Designing a minibinder for an Acinetobacter DUF2787 domain-containing protein

Target sequence: MKFSILDYKVLQFVFRADDQIIRFFNKPKKSDILPVKVKIVIPNEEEASGKEFLLIFRIDAKDFLGELEDGFFQLHFVVRFGAEEIIPENFDKTDWLESSLTEKGFPLVVSWLNNFFVNSGYNTYFTNNYHFEEM

Starting binder: RRRIRIRVSVNENDNYNVEVVDDDDEEEDEEEEEEILEEALLAVLALAAFGIKGARVILPDPKRIERDDDDDDDD

A model of the two together, with the target as the first chain:
């Protein structure tokens, strides 16, 4: 199944550095797995001919750094996709979710993160050419 | 996760209504309920940002984003 990105938005981004966050993002992240939570939003058929869906990505530093004393890192990133076929009722039970994540969604989110951290003076970078591997 | 469904719609006053549809007898605690509400509010924000007036939200199993060839196998 082919998907295309129709639009995207950052809905929330909160960042406050502390020692843990600085140490984590001041190093390359090529081999690290970045935990991400994903939510699927399927518009009613009358909204989009049944061929669109949203993926909402949530990345929270607590999921990979544990309890933070003073720092924050939380990203809510939404990507709107178009498909060539009607979105199935059981979307999450098909391979459509993984395909949309690995081929289109993650690369976009990772690119946004890399741009933010480079522009913010950090040495971190996530690879744009590799799929994320999860535990 | 498929058992907890959220419906979002826009009423005549341009307010988003959220309805949580739970169709099984699974045990729910306060922490899980709070997470469902947070995710619903985020979904409403996403719908508003794209001008979408109604949708259903699916909270997928996190395992759908894991690779099965990592060292977390039982080998």
């Amino acid at each position: 199944m082919k998907f295309s990105i129709l639009d995207y938005k950052v809905l929330q981004f909160v960042f406050r550095a502390d020692d843990q966050i600085i140490r984590f993002f001041n190093k390359p992240k090529k081999s690290d797995i970045l935990p991400v939570k994903v939510k699927i939003v399927i518009p009613n058929e009358e909204e989009a001919s049944g061929k669109e869906f949203l993926l909402i990505f949530r990345i929270d530093a607590k999921d990979f750094l544990g309890e933070l004393e003073d720092g924050f890192f939380q990203l809510h990133f939404v990507v709107r996709f178009g498909a060539e076929e009607i979105i199935p009722e059981n979307f999450d039970k098909t391979d459509w979710l993984e395909s949309s994540l690995t081929e289109k969604g993650f690369p976009l989110v990772v690119s946004w993160l890399n741009n933010f951290f480079v522009n913010s003076g950090y040495n971190t970078y996530f690879t744009n050419n590799y799929h994320f591997e999860e535990m | 996760r498929r058992r907890i469904r959220i419906r979002v719609s826009v009423n005549e006053n341009d307010n988003y209504n959220v309805e949580v549809v739970d169709d099984d007898d699974e045990e729910e605690d306060e922490e899980e309920e709070e997470e469902i509400l947070e995710e619903a509010l985020l979904a409403v924000l996403a719908l508003a940002a794209f001008g979408i007036k109604g949708a259903r939200v699916i909270l997928p199993d996190p395992k759908r984003i894991e690779r099965d060839d990592d060292d977390d196998d039982d080998d």

Nothing here has been measured: every structure and every outcome is a computed prediction.

1. What do I52P and R67D do to the starting design? The binder's loop residue Ile52 rests against the target's Pro43, Glu47 and Leu54, while its Arg67 only grazes target Glu133. Predicted affinity decreases sharply, and the model cannot place the binder with confidence. Proline may distort the loop, or the new aspartate may be repelled by Glu133. The starting design remains the current lead.

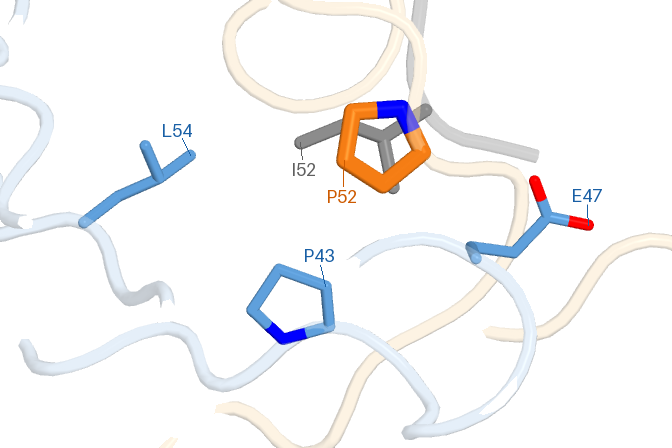
I52P beside target Pro43, Glu47 and Leu54, with the old side chain gray, the new one orange and target residues blue. Throughout, dashed lines are the polar contacts of just the one model drawn; the description keeps to bonds found in a majority of the models.

2. How does a design with P60Y and D70R compare? In the binder, loop residue Pro60 lies against target Val38 and Ile40, and Asp70 hardly reaches target Ile33. Predicted affinity is about the same, so neither edit is kept. Tyr60 adds a backbone hydrogen bond with Val38, which proline has no amide hydrogen to donate, and reaches target Leu97 and Phe132. Arg70 finds no lasting partner. The binder shifts and its Leu42 leaves target Ile56, perhaps offsetting the gains.

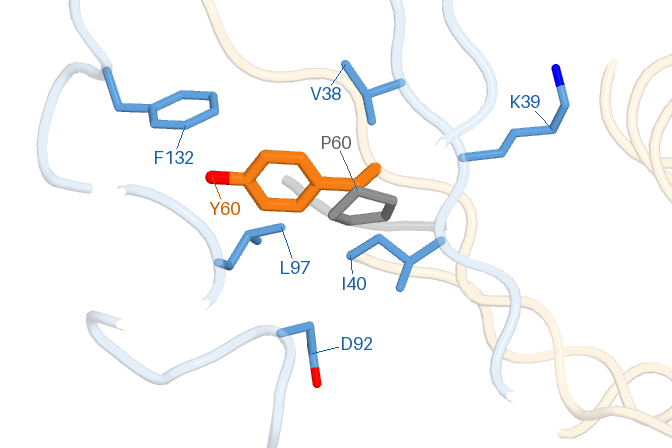
P60Y with target Val38, Ile40, Leu97 and Phe132.

3. What follows from R2P and F50L? The binder's Arg2 has no regular partner, while its helix residue Phe50 covers target Asp7, Tyr8, Lys9, Leu54, Val78 and Arg80. The design is predicted to bind about as well as the current lead, which stays. Leu50 holds on to Asp7, Leu54 and Val78 only, but Pro2 meets target Glu89 and the binder's Ile52 reaches Arg80. A smaller hydrophobic side chain seems tolerable at position 50, at least in this combination.

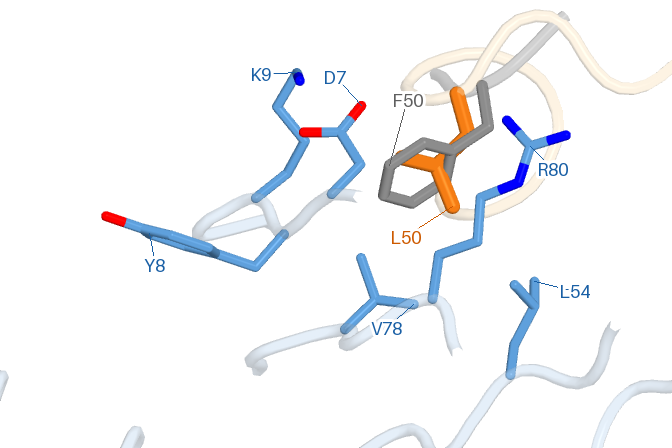
F50L with target Asp7, Tyr8, Lys9, Leu54, Val78 and Arg80.

4. What about A55S and R56Q, in the binder's third strand? Ala55 sits loosely beside target residues Val41 through Asn44, and Arg56 lies on target Ile42, sharing a backbone hydrogen bond with it. This design is less likely to bind, by the model, and is dropped. No reliable placement emerges. Possibly a polar serine suits this partly hydrophobic spot poorly, or glutamine cannot replace arginine's long, charged side chain.

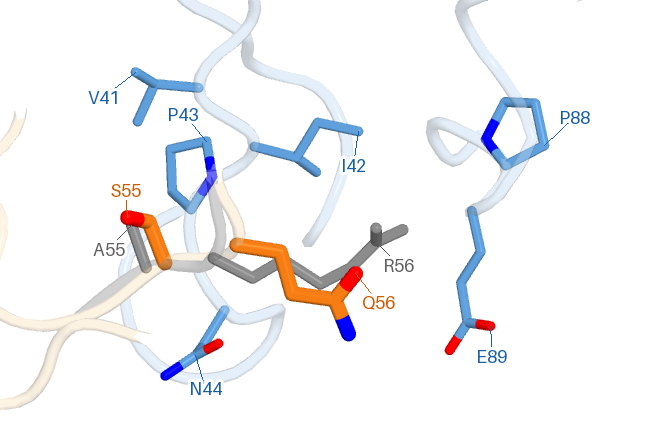
R56Q and A55S with target Val41, Ile42, Pro43, Asn44 and Glu89.

5. How do the loop edits I52T, R64I and I65L fare together? The binder's Ile52 touches target Pro43, Glu47 and Leu54, its Arg64 hydrogen-bonds to the backbone of target Thr94, and its Ile65 contacts target Leu101. Predicted affinity decreases, and the current lead stands. The binder's position becomes uncertain. Threonine offers less hydrophobic surface, and isoleucine cannot make arginine's side-chain hydrogen bond, so either could contribute.

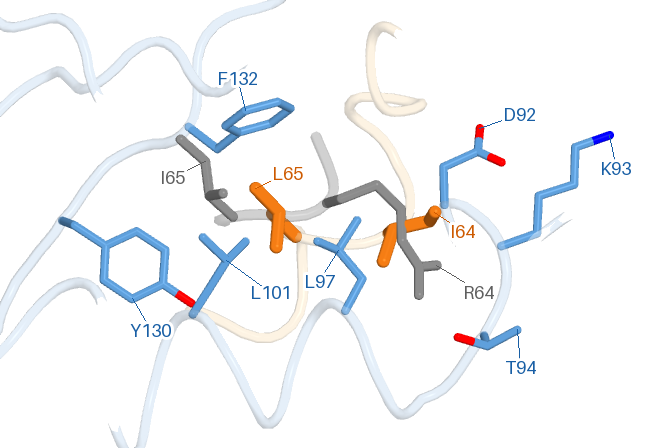
I65L and R64I with target Thr94, Leu97 and Leu101.

6. What happens with L42I and F50Y in the binder's helix? Leu42 leans on target Ile56 and His76, and Phe50 occupies the target patch running from Asp7 and Lys9 to Leu54, Val78 and Arg80. The design is predicted to bind better and becomes the current lead. Tyr50 keeps most of the ring's contacts and adds a hydrogen bond to Asp7, while the binder's Ile42 sits against target Lys39 and His76. The binder also shifts, bringing its Arg3 and Arg5 to target Asp92. A hydroxyl-bearing ring plausibly suits a hydrophobic patch with a charged rim, though the credit cannot be divided between the edits.

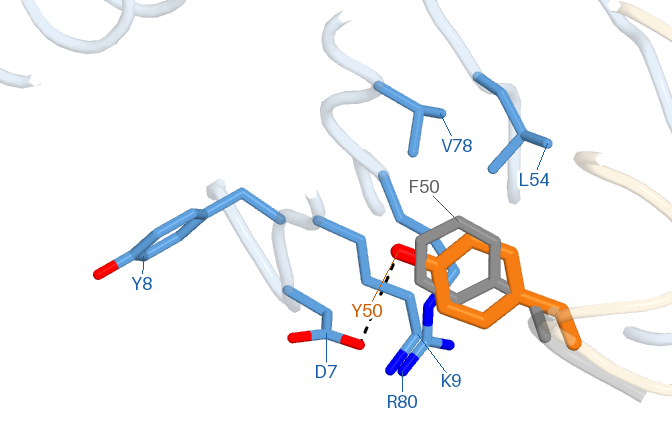
F50Y with target Asp7, Lys9, Leu54, Val78 and Arg80.

7. Do D22E and D29T make a difference? Both aspartates are in a binder loop and have no consistent contact with the target. Predicted affinity increases, and both edits carry forward in the current lead. Neither Glu22 nor Thr29 engages the target, so the contacts do not explain the gain. An effect on the binder's own shape or charge is possible.

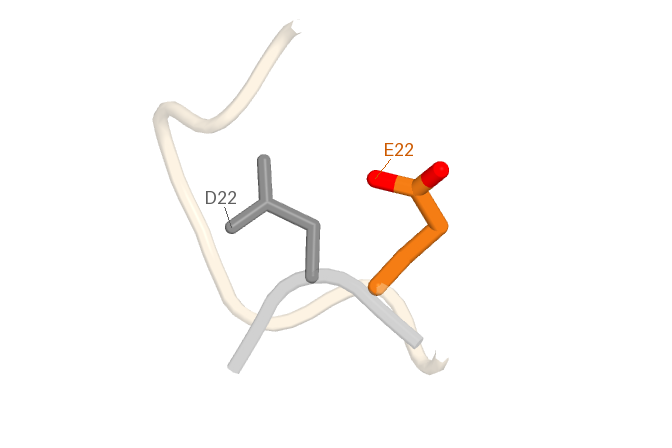
D22E, with no target residue near enough to be drawn.

8. What is the effect of A49V, Y50D and E66V? The binder's Ala49 touches target Lys9, its Tyr50 bonds to target Asp7 and covers the adjoining patch, and its Glu66 has no settled partner. The model rates this design less likely to bind, so it is set aside. Asp50 forms a salt bridge with Lys9 but gives up the ring's packing, and Val49 only brushes Lys9 and target Leu11. In the shifted complex, Val66 makes a backbone hydrogen bond with target His131. Uncovering target Leu54 and Val78, which phenylalanine, leucine and tyrosine all reach, probably costs more than the new bonds repay.

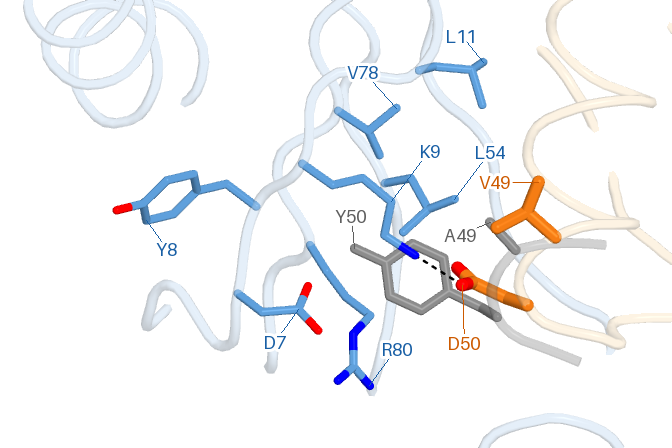
Y50D and A49V with target Asp7, Lys9, Leu11, Leu54 and Val78.

9. How does the binder respond to E39R and E66F? Its helix residue Glu39 forms salt bridges with target Lys39 and Arg58, whereas its Glu66 has no stable contact. The design is predicted to bind far worse, and the current lead is unchanged. Arg39 reaches target Met135 but loses the salt bridges and puts a positive charge beside Lys39. The binder moves, with Phe66 resting on target Phe132. Losing the acid that complements this basic patch is the likeliest cause.

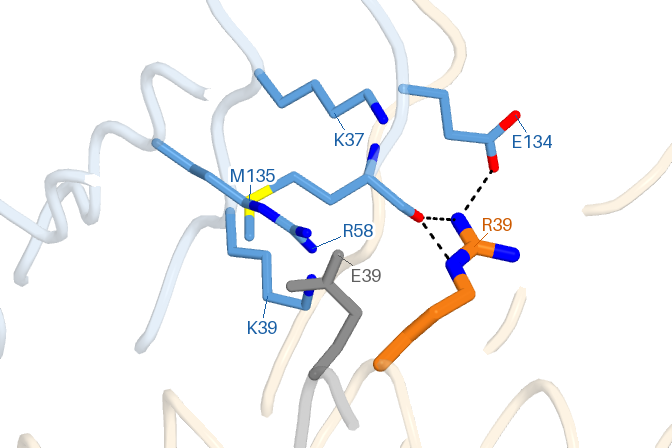
E39R with target Lys39, Arg58 and Met135.

10. What comes of A46M and G51L? Ala46, in the binder's helix, faces target Leu11 and Ile56, and the binder's loop residue Gly51 skims target Glu47. A large decrease in predicted affinity follows, and the edits are discarded. The model finds no dependable arrangement for the complex. Methionine may be too large where the helix meets the target's strands, and leucine may resist a turn that glycine makes easily.

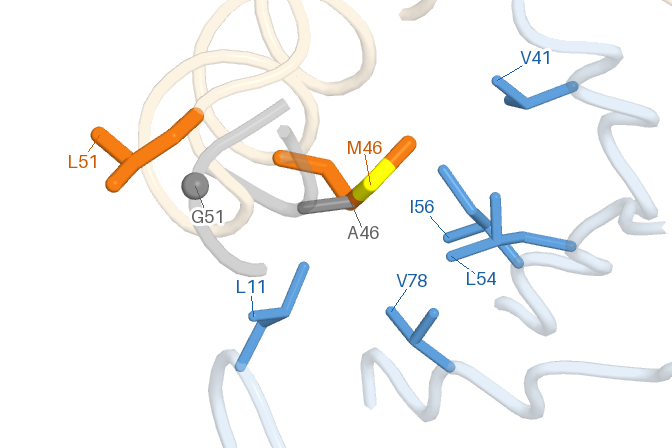
A46M and G51L with target Leu11, Val41, Leu54, Ile56 and Val78.

11. And if A46L is paired with I58E? The binder's Ala46 contacts target Leu11 and Ile56. Its strand residue Ile58 shares a backbone hydrogen bond with target Ile40 and lies against that residue and target Asp92. By the model, this design is much less likely to bind, and it is not kept. Again there is no trustworthy placement. Crowding at position 46 would fit both leucine and methionine, but glutamate at 58 could also be responsible, since it brings negative charge to a hydrophobic contact next to an aspartate.

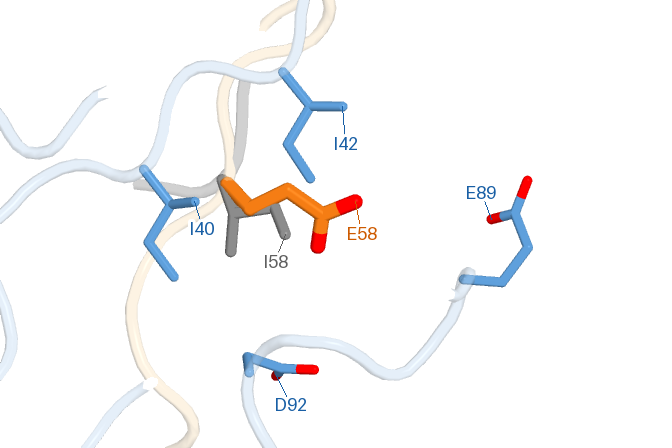
I58E with target Ile40, Ile42, Glu89 and Asp92.

12. Where do E39Q, A43Y and A55N take the design? The binder's Glu39 pairs with target Lys39 and Arg58. Its Ala43 lightly touches target Lys39 and Ile56, and its Ala55 is just within reach of target Val41 through Asn44. Predicted affinity decreases steeply, leaving the current lead in place. Gln39 touches only target Met135, Tyr43 and Asn55 both meet Val41, and Asn55 makes a backbone hydrogen bond to Asn44. The binder shifts, and its Arg3 and Arg5 lose salt bridges to target Glu134 and Asp92, respectively. The missing charge at 39 may matter again, as may the added bulk at 43 and 55.

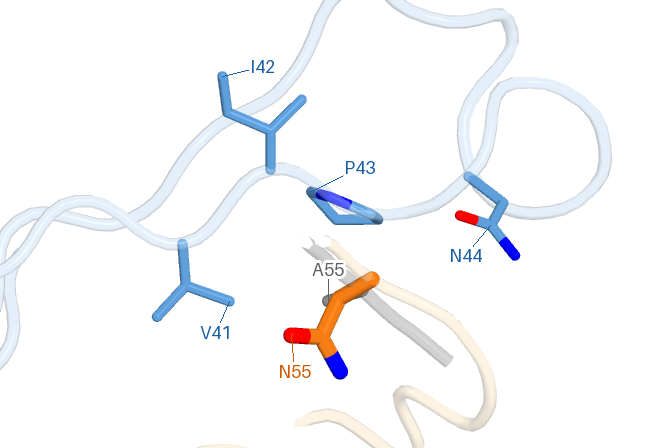
A55N with target Val41, Ile42, Pro43 and Asn44.

13. What do V44I, L47M and D71E bring? In the binder's helix, Val44 has no regular target contact and Leu47 only grazes target Val41, while its loop residue Asp71 has no partner. This design is more likely to bind, by the model, and takes over as the current lead. The new side chains are no more engaged than the old. Elsewhere, the binder's Ile52 regains target Leu54, and its Arg3 and Gly54 add hydrogen bonds to target Asp92 and Glu47, respectively, while some other packing is lost. The benefit may be indirect, through how the helix sits within the binder.

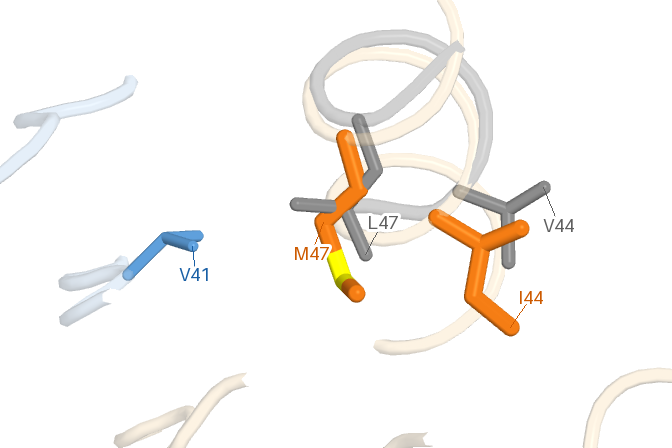
L47M and V44I with target Val41.

14. How does the pairing of L45A and I52Y turn out? The binder's helix residue Leu45 now has no steady partner, and its Ile52 nestles against target Pro43 and Leu54. The design is predicted to bind worse and is passed over. Tyr52 keeps those contacts, touches target Glu47 and hydrogen-bonds to target Glu52, while Ala45 barely reaches target Leu11. These contacts do not account for the decline. The ring may fit less comfortably than isoleucine, or trimming Leu45 may loosen the binder's fold.

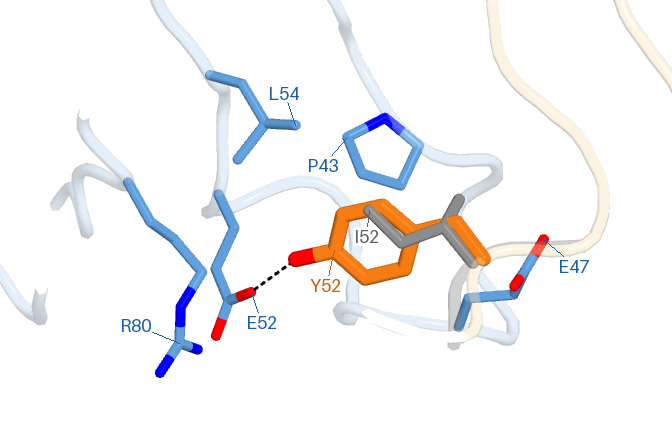
I52Y with target Pro43, Glu47, Glu52 and Leu54.

15. What changes with R5V, V8I and E26P? Arg5, in the binder's first strand, forms a salt bridge with target Asp92 but also lies near the like-charged target Lys93. The binder's Val8 and Glu26 make no persistent contact. Predicted affinity holds roughly level, and the current lead is retained. None of the new residues engages the target, and a shift brings the binder's Arg3 toward Lys93. Arg5's attraction and repulsion may have roughly cancelled.

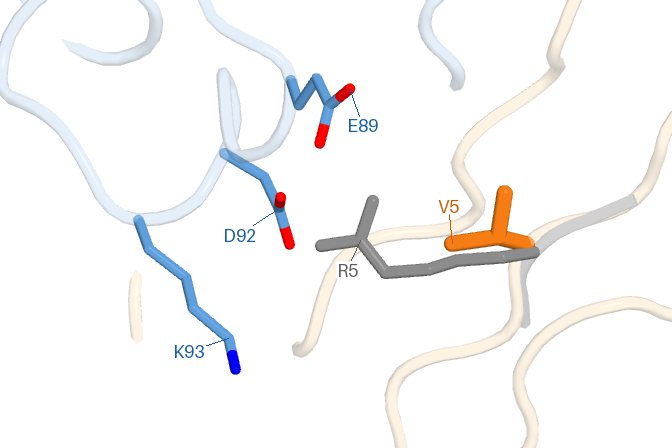
R5V with target Glu89, Asp92 and Lys93.

16. What if I52Y comes with S9L? The binder's Ile52 contacts target Pro43 and Leu54, and Ser9, in its first strand, has no regular partner. Binding is predicted to be much worse, so neither edit is adopted. Tyr52 again keeps that packing and bonds to target Glu52, while Leu9 just brushes target Asn44. The binder's Arg56 loses a salt bridge to target Glu89, and its Arg3 loses some of its hold on target Asp92. Tyrosine at 52 is common to this design and design 14, which makes it suspect, though it is never tested alone.

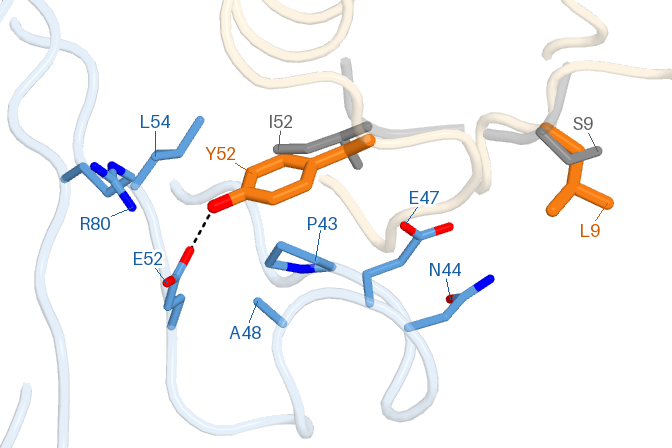
I52Y and S9L with target Pro43, Asn44, Glu47, Glu52 and Leu54.

The best overall is design 13, which carries D22E, D29T, L42I, V44I, L47M, F50Y and D71E. It is predicted to bind far better than the starting design, with a confidently modelled interface.

Final binder: RRRIRIRVSVNENDNYNVEVVEDDDEEETEEEEEEILEEALIAILAMAAYGIKGARVILPDPKRIERDDDEDDDD

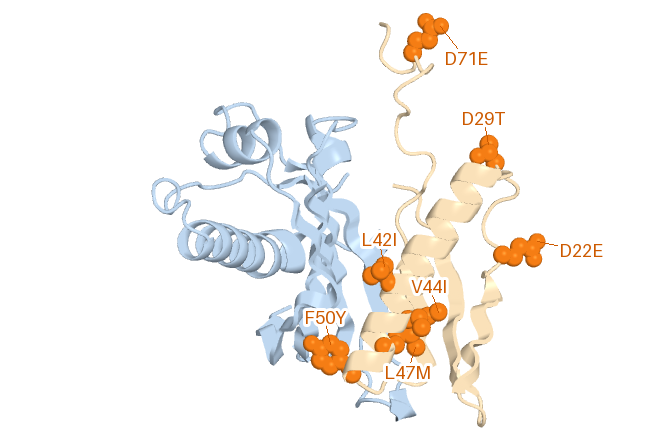
The whole final complex, with the target pale blue, the binder pale orange and side chains that differ from the start as orange spheres.

What does this target want from a binder? The predictions favor a strand and a helix working together. The binder's Gly54, Arg56 and Ile58 make backbone hydrogen bonds with target Asn44, Ile42 and Ile40, respectively, with hydrophobic packing from binder positions 57 to 59. The binder's Arg56 and Arg3 add salt bridges to target Glu89, Asp92 and Glu134, while its Arg5 appears dispensable.

Along the binder's helix, the predictions favor an acid at 39 facing target Lys39 and Arg58, a branched hydrophobic residue at 42, and a small one at 46 against target Ile56. Position 50 appears to need hydrophobic bulk over target Leu54 and Val78, and tyrosine can also bond to target Asp7. Isoleucine remains the choice at binder position 52.

The predictions argue against removing the negative charge at binder position 39, enlarging 46 or 55, placing an acid at 50 or 58, and using proline, threonine or tyrosine at 52. Each of these was tried only alongside other edits, so they are inferences. Extra contacts alone do not ensure higher predicted affinity, and modest edits away from the interface can raise it.